# Fitting a nanobody to an LpdD-like protein

The starting design was a 126-residue nanobody modelled against a largely helical face of an LpdD-like chaperone-like domain-containing protein from Methanosarcinaceae. All structures and binding effects here were computed, and only experiments could confirm them.

Target sequence: MKTSKTIGRLTLLLEGKEVGSDLLVTLTGGKAHIGAAALAYPDKETGRITASVLSAPGHKEEKIALDGAKTLSKETKKTVLFAAGIHLDDISAEEIEEINKTCAEMVQNCLKNLD

Starting nanobody: EVQLVESGGGLVQAGGSLRLFCAASGFTVRTYRMAWLRQAPGKRREWVADIYLLGDTDYADSVKDRFTISRDNAKNTVSLQMNSLKPEDTAIYFCARRDPVWGYSDNYGDDEYNYWGQGTQVTVSS

Folding the sequences together gives this model.
């Protein structure tokens, strides 16, 4: 599964694939890379979504990765690895806010297109 | 407009079986987490079963191994097969759709359902 959305000078690309019964999802924009990754899964003992996040130094994608992994895991009952990497030179606070809103929208729409 | 219509309820003797149906319109059941809930007289509404976007299911302990949730994407319906029925299963049964919430900001238990039908009565006699 693959979808994109352009906001101003940035194109965001969301891609997903199965790894066995698990999901691997990437969200990239600008110069593609991995700034953060989160693993989320349903915990049978608590009924909650358990998640862990790893981020590279200086990268701020950890919230996007964490929120994306949790949302997808909660709605699919699958283990999800969500990697995010968004880089834009001289990014403004307004651009950061718009990116976060768009990422949330793209992930929620992704749920409607899962095969 | 989103609508959910339950059917298939009725009176059945303990130990019997019954199959409920939920017809959805205004959306595709395949693309949402769907659920059955029930409400017995004088009781709060309680969760019974979920079917997730990719087909996984989950059940309340009280109905596990007796009830089976399924969906038919071609007919855009969700079903609940109820076997080995007990008098305590007597309730109005509701079909519901859950809309995804971004993130997990308020932690465990934010499984609110935004759309649900008027329900179908199931009565199990002893």
């Amino acid at each position: 599964m693959k979808t994109s959305k352009t906001i101003g000078r940035l194109t965001l690309l969301l891609e997903g694939k199965e790894v066995g019964s698990d999901l691997l999802v990437t969200l990239t924009g600008g110069k593609a890379h991995i700034g953060a990754a989160a693993l989320a899964y349903p915990d049978k003992e608590t009924g909650r979504i358990t998640a862990s996040v790893l981020s590279a130094p200086g990268h701020k994608e950890e919230k996007i990765a964490l929120d994306g992994a949790k949302t997808l895991s909660k709605e699919t009952k699958k283990t999800v690895l969500f990697a995010a990497g968004i880089h834009l030179d001289d990014i403004s606070a307004e651009e950061i806010e718009e990116i976060n809103k768009t990422c949330a929208e793209m992930v929620q729409n992704c749920l409607k297109n899962l095969d | 407009e989103v609508q959910l219509v339950e059917s298939g309820g009725g009176l059945v003797q303990a130990g019997g079986s019954l199959r409920l149906f939920c017809a959805a319109s205004g959306f595709t059941v395949r693309t949402y987490r769907m659920a059955w809930l029930r409400q017995a007289p004088g009781k709060r509404r309680e969760w019974v079963a979920d079917i997730y976007l990719l087909g996984d299911t989950d059940y309340a302990d009280s109905v596990k191994d007796r009830f089976t949730i399924s969906r038919d994407n071609a007919k855009n319906t969700v079903s609940l097969q109820m076997n080995s029925l007990k008098p305590e299963d007597t309730a109005i049964y509701f079909c519901a759709r859950r809309d995804p919430v971004w993130g997990y900001s308020d932690n465990y238990g934010d499984d609110e359902y935004n759309y649900w039908g008027q329900g179908t009565q199931v009565t199990v006699s002893s």

Numbering runs sequentially along each chain and follows no antibody scheme. The nanobody's CDR2 lay along target Glu75 to Lys78, with Tyr52, Leu53 and Leu54 providing packing and Asp56 and Asp58 pairing with lysines. In CDR3, Trp102 rested against target Asp67, Gly68, Thr71, Ala104 and Val107, while Arg98, Tyr104 and Asp111 gathered around target Lys74. CDR1 reached target Lys74, Lys112 and Leu114. Each round of swaps was compared with the baseline, the best design up to that point.

## Round 1: L54W/D56Q/G103H

Following L54W/D56Q/G103H, the complex was predicted to be less stable. Leu54 had nestled against target Thr76, Lys78 and Leu114, Asp56 had paired with Lys78, and Gly103 had grazed Asp67 and Thr71. The variant could not be placed reliably. Added bulk or lost charge could have been responsible, and the swaps were dropped.

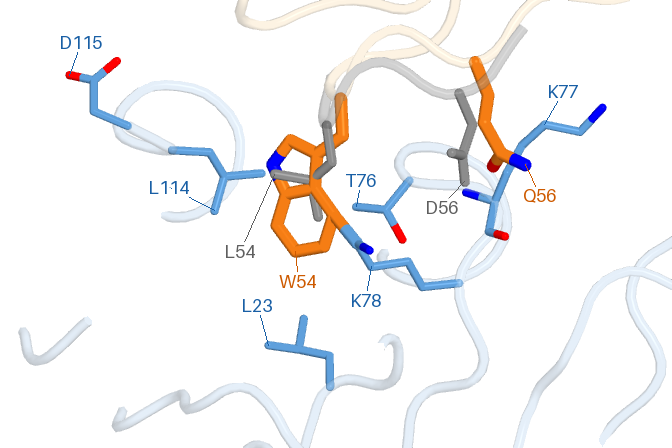
L54W and D56Q near target Thr76, Lys77, Lys78 and Leu114, with old side chains gray, new ones orange and target residues blue. These views use one predicted model apiece and draw its polar contacts as dashes; some don't hold up in repeat predictions, and the text doesn't count them.

## Round 2: Y52E/L53S/L54I

The computed change in binding for Y52E/L53S/L54I was a decrease. The original trio had covered target Glu75 to Lys78 along with Leu111 and Leu114, and Leu53 had shared a backbone hydrogen bond with Glu75. No dependable pose emerged. Stripping nonpolar surface from CDR2 was a plausible cause, though the three effects could not be separated.

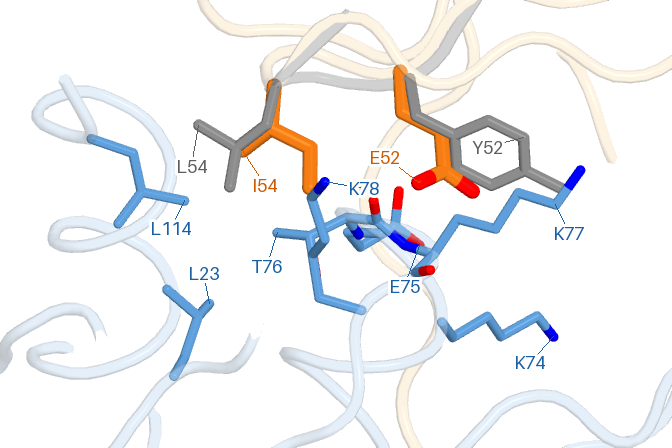
L54I and Y52E, overlaid on the earlier pose, beside target Glu75 to Lys78 and Leu114.

## Round 3: Y52D

As a result of Y52D, predicted affinity fell. The tyrosine had lain against target Glu75, Thr76 and Lys77, and the aspartate's position was uncertain. A short carboxylate probably could not replace the ring's packing, and it may have been repelled by Glu75.

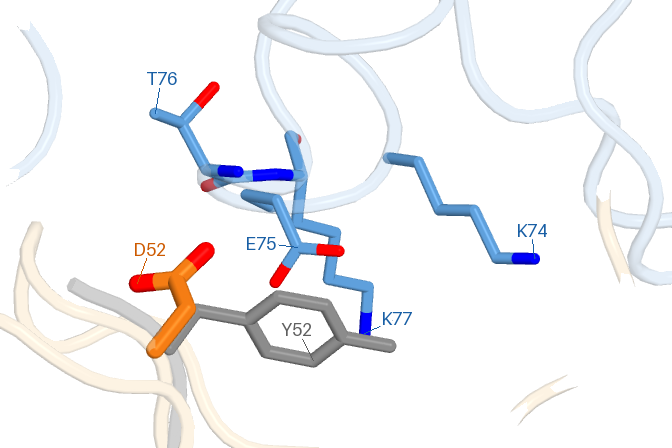
Y52D, overlaid on the earlier pose, with target Lys74 to Lys77.

## Round 4: L54N/Y104Q/Y108Q

In models of the complex, the L54N/Y104Q/Y108Q variant bound about as favorably as the baseline. Asn54 only brushed target Thr76, and neighboring Leu53 lost its hold on Glu75. Gln104 traded packing on target Lys74 for a backbone hydrogen bond, while position 108 shifted from target Arg48 to Gly47.

Elsewhere, nanobody Arg30 gained a salt bridge to Asp115, and Val101 and Gly103 gained backbone hydrogen bonds to Lys74 and Lys70, respectively. Gains and losses apparently cancelled, and the starting design remained the baseline.

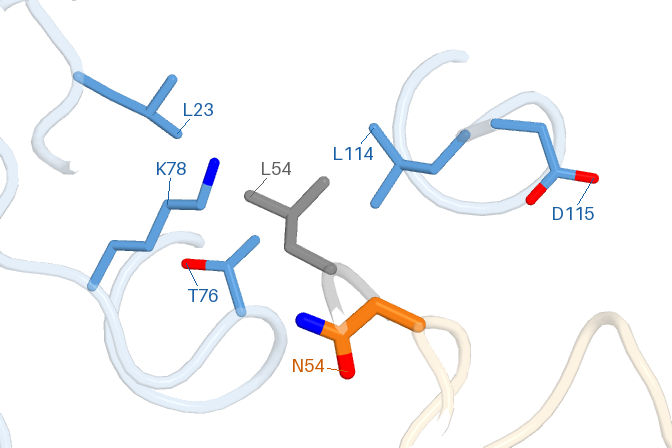
L54N among target Thr76, Lys78, Leu114 and Asp115.

## Round 5: Y52E

With Y52E in place, the nanobody was predicted to underperform the baseline. The model gave no trustworthy placement to compare with the tyrosine's packing on target Glu75 to Lys77. Both acids had now fared poorly here, suggesting that extra reach did not make up for the missing ring or the added charge.

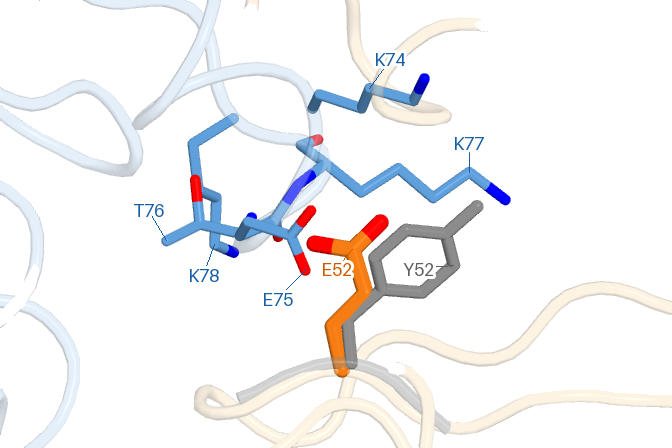
Y52E, overlaid on the earlier pose, along target Lys74 to Lys78.

## Round 6: G103V

After G103V, the modelled complex was less stable. Gly103 had made only glancing contact with target Asp67 and Thr71, and the variant had no well-defined pose, so the contacts explained little. A branched side chain may have crowded the helix or disfavored a loop shape open to glycine.

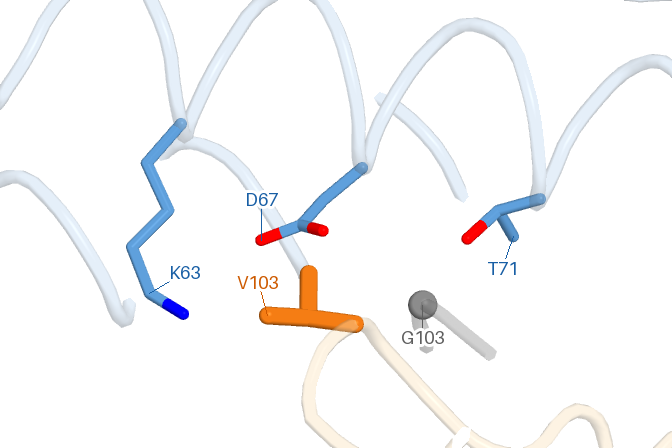
G103V beside target Lys63, Asp67 and Thr71.

## Round 7: D111Y

For D111Y, the predicted effect on binding was a decrease. Asp111 had formed a salt bridge with target Lys74, which a neutral tyrosine cannot reproduce. That loss was a likely explanation, although the variant's geometry remained unresolved.

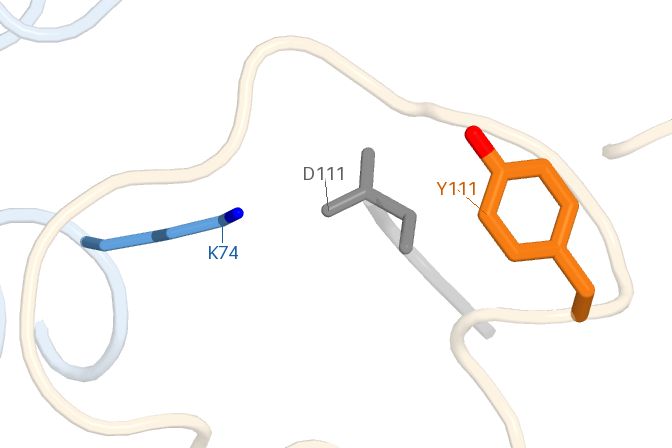
D111Y, overlaid on the earlier pose, with target Lys74.

## Round 8: R98W

R98W lowered the computed affinity. Arg98 had sat close to target Lys74, so removing its positive charge might have been expected to help, yet the tryptophan variant found no convincing pose. Perhaps the arginine supported the base of CDR3, or the indole was too bulky there.

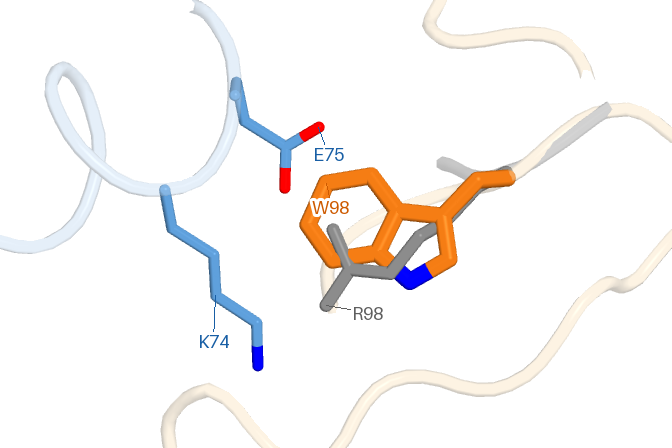
R98W, overlaid on the earlier pose, near target Lys74 and Glu75.

## Round 9: Y104D

In the modelled complex, the Y104D variant bound more favorably than the baseline. The tyrosine had leaned on target Lys74, whereas the aspartate merely skimmed Lys70. Direct contacts therefore did not account for the gain, but a negative charge plausibly suited a patch lined by target Arg48, Lys70 and Lys74. Y104D was carried forward.

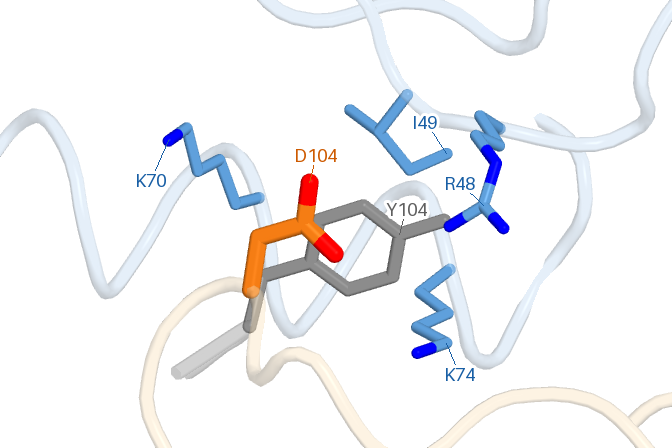
Y104D with target Arg48, Ile49, Lys70 and Lys74.

## Round 10: L53Y

Carrying L53Y, the nanobody fell short of the new baseline in the predictions. Leu53 had fitted against target Glu75 and Leu111 while hydrogen bonding to the Glu75 backbone. The variant could not be positioned with confidence, but a larger ring may have been hard to accommodate where the main chains came so close. The leucine stayed.

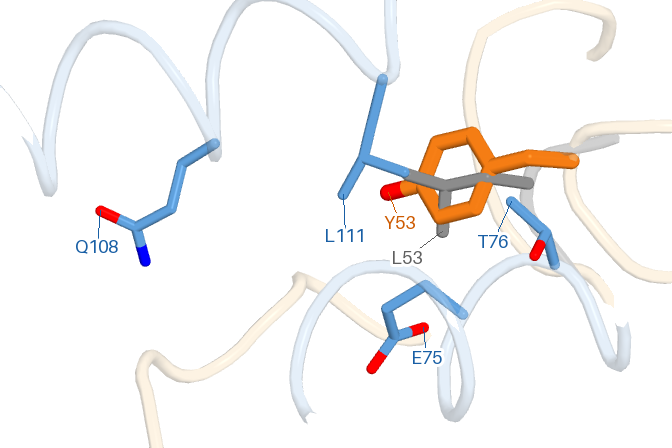
L53Y near target Glu75, Thr76, Gln108 and Leu111.

## Round 11: S105D/N107I/D110E

Following S105D/N107I/D110E, the complex was predicted to be far more stable. Ser105 and Asn107 had scarcely reached target Lys74. Asp105 now formed a salt bridge with target Arg48, packed against Ile49 and Lys70, and made a main-chain hydrogen bond with Ile49. Ile107 settled against target Pro42, Gly47, Arg48 and Ile49, its backbone bonding to that of Gly47.

Position 110 had no steady contact before or after, and nanobody Arg30 lost its hydrogen bond to Leu114. The gain most likely came from CDR3 fastening onto the target's strand, though no single swap could be credited. All three entered the baseline.

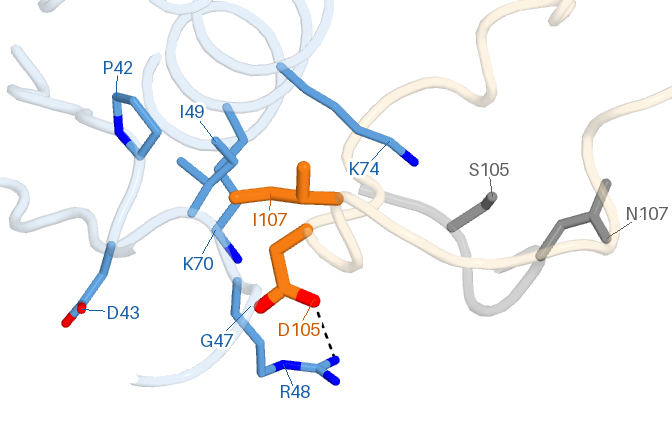
N107I and S105D, with the old nanobody overlaid on the new pose, beside target Pro42, Gly47, Arg48, Ile49 and Lys70.

## Round 12: W102F/Y108P/E112D

The computed change in binding for W102F/Y108P/E112D was a large decrease. Phe102 kept much of the tryptophan's packing but lost contact with target Thr71 and a hydrogen bond to Asp67. Position 108 moved from target Gly47 to Arg48, and the shorter Asp112 gave up the salt bridge that Glu112 had made with target Lys74.

New contacts from nanobody Pro100 to Gln108 and from Asp106 to Ile49 evidently did not compensate. The smaller ring, the shorter acid or proline's backbone restraint could each have contributed, and none was kept.

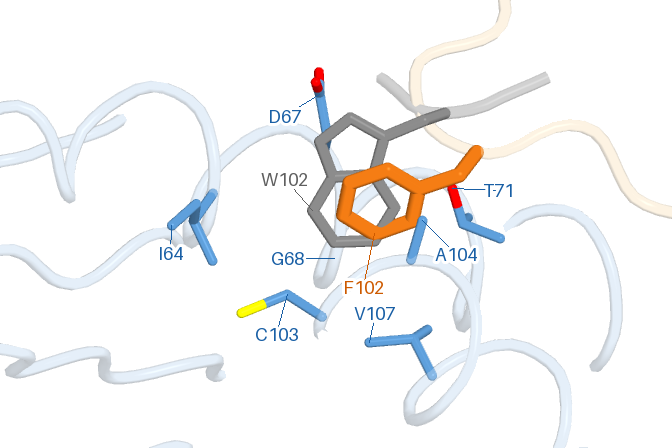
W102F among target Asp67, Gly68, Thr71, Ala104 and Val107.

## Round 13: I107G

As a result of I107G, predicted affinity dropped sharply. Glycine retained neither the packing on target Pro42 and Gly47 to Ile49 nor the backbone bond to Gly47. Nanobody Val101 and Asp104 gained backbone hydrogen bonds to Lys74, and Asp105 a salt bridge to Lys70, without rescuing it. This lone swap showed that Ile107 mattered, probably because its side chain also held the main chain against the strand.

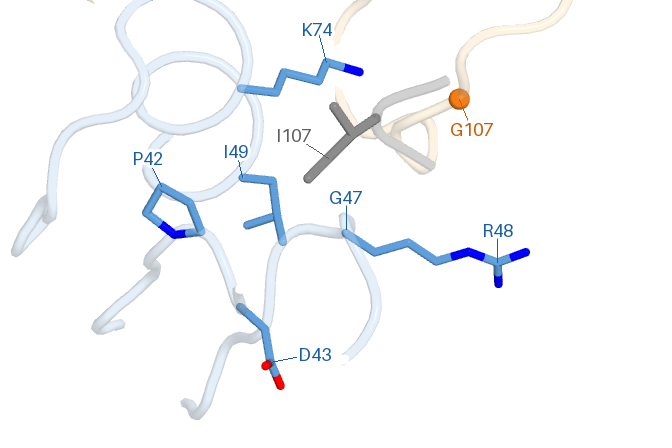
I107G beside target Pro42, Gly47, Arg48 and Ile49.

## Round 14: T31W/W102S/D104E

Modelled with the target, the T31W/W102S/D104E variant bound less favorably than the baseline. Trp31 added target Leu111 to the existing Lys112 contact, but Ser102 hardly touched the surface the indole had covered. Glu104 made a backbone hydrogen bond to target Lys74, where Asp104 by now had a salt bridge, and nanobody Asp105 gained contacts with Arg48 and Lys70. Lost packing at 102 seemed the likeliest cause, though it was not tested alone. The baseline stood.

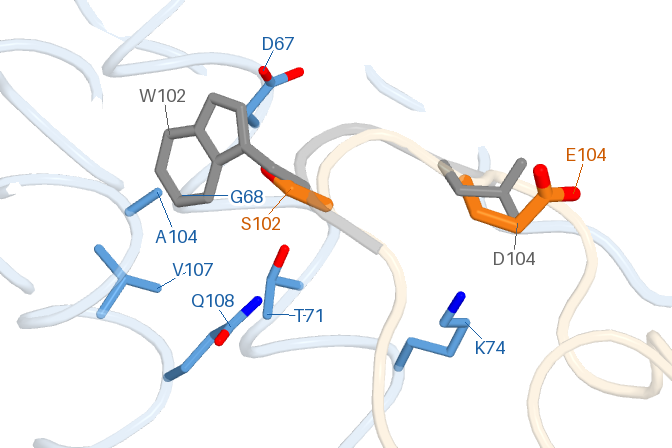
W102S and D104E with target Asp67, Thr71, Lys74, Ala104 and Val107.

## Round 15: G109S

With G109S in place, the nanobody was predicted to outperform the baseline. Neither residue made steady contact with the target, so the interface offered no direct explanation. Serine may have limited the loop's flexibility and favored its bound shape. The swap was kept.

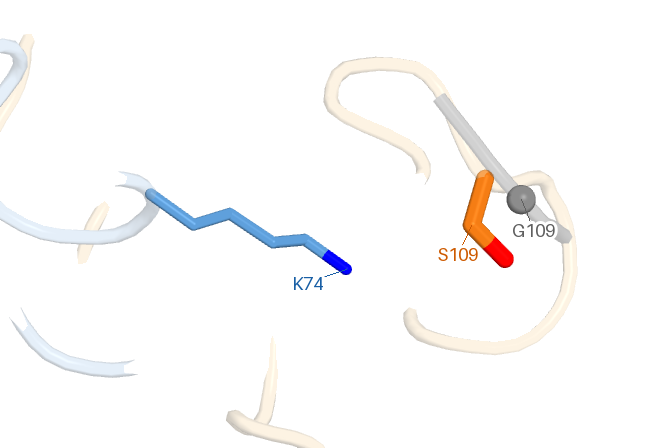
G109S shown with target Lys74.

## What this target wants from a binder

The best design carried Y104D/S105D/N107I/G109S/D110E. It had a confidently modelled interface and was predicted to bind far better than the start.

Final nanobody: EVQLVESGGGLVQAGGSLRLFCAASGFTVRTYRMAWLRQAPGKRREWVADIYLLGDTDYADSVKDRFTISRDNAKNTVSLQMNSLKPEDTAIYFCARRDPVWGDDDIYSEDEYNYWGQGTQVTVSS

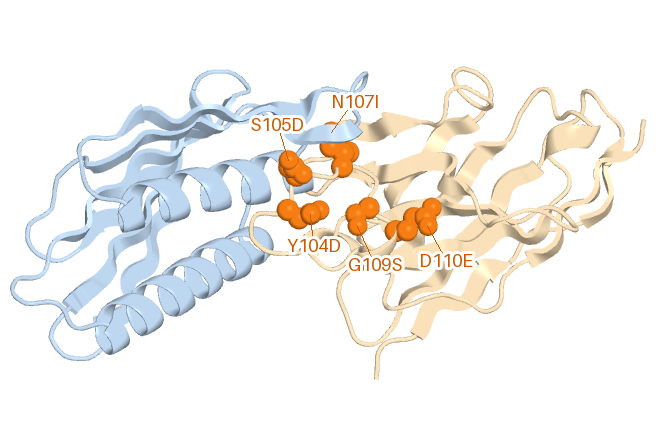
The whole final complex, with the target pale blue, the nanobody pale orange and side chains that differ from the start as orange spheres.

The predictions favored a CDR3 that gripped both the target's helices and its neighboring strand. The clearest evidence was for a hydrophobic side chain at 107, where isoleucine covered target Pro42 and Gly47 to Ile49. Acids suited the basic patch alongside: in the final model, nanobody Asp105 paired with Arg48, while Asp104 and Glu112 paired with Lys74, the original partner of Asp111. A large aromatic at 102 appeared to suit the helical surface, although tryptophan was only ever replaced alongside other swaps. Serine was preferred to glycine at 109 despite having no steady contact.

In CDR2, the predictions favored keeping the Tyr52 ring and the compact, nonpolar Leu53 against target Glu75 and its neighbors, with Leu54 and Asp56 continuing the interface to Lys78. They argued against acids at 52, tyrosine at 53 or 111, tryptophan at 98, valine at 103 and glycine at 107. Even on this lysine-rich face, added negative charge seemed to pay only in the right place, near target Arg48, Lys70 and Lys74.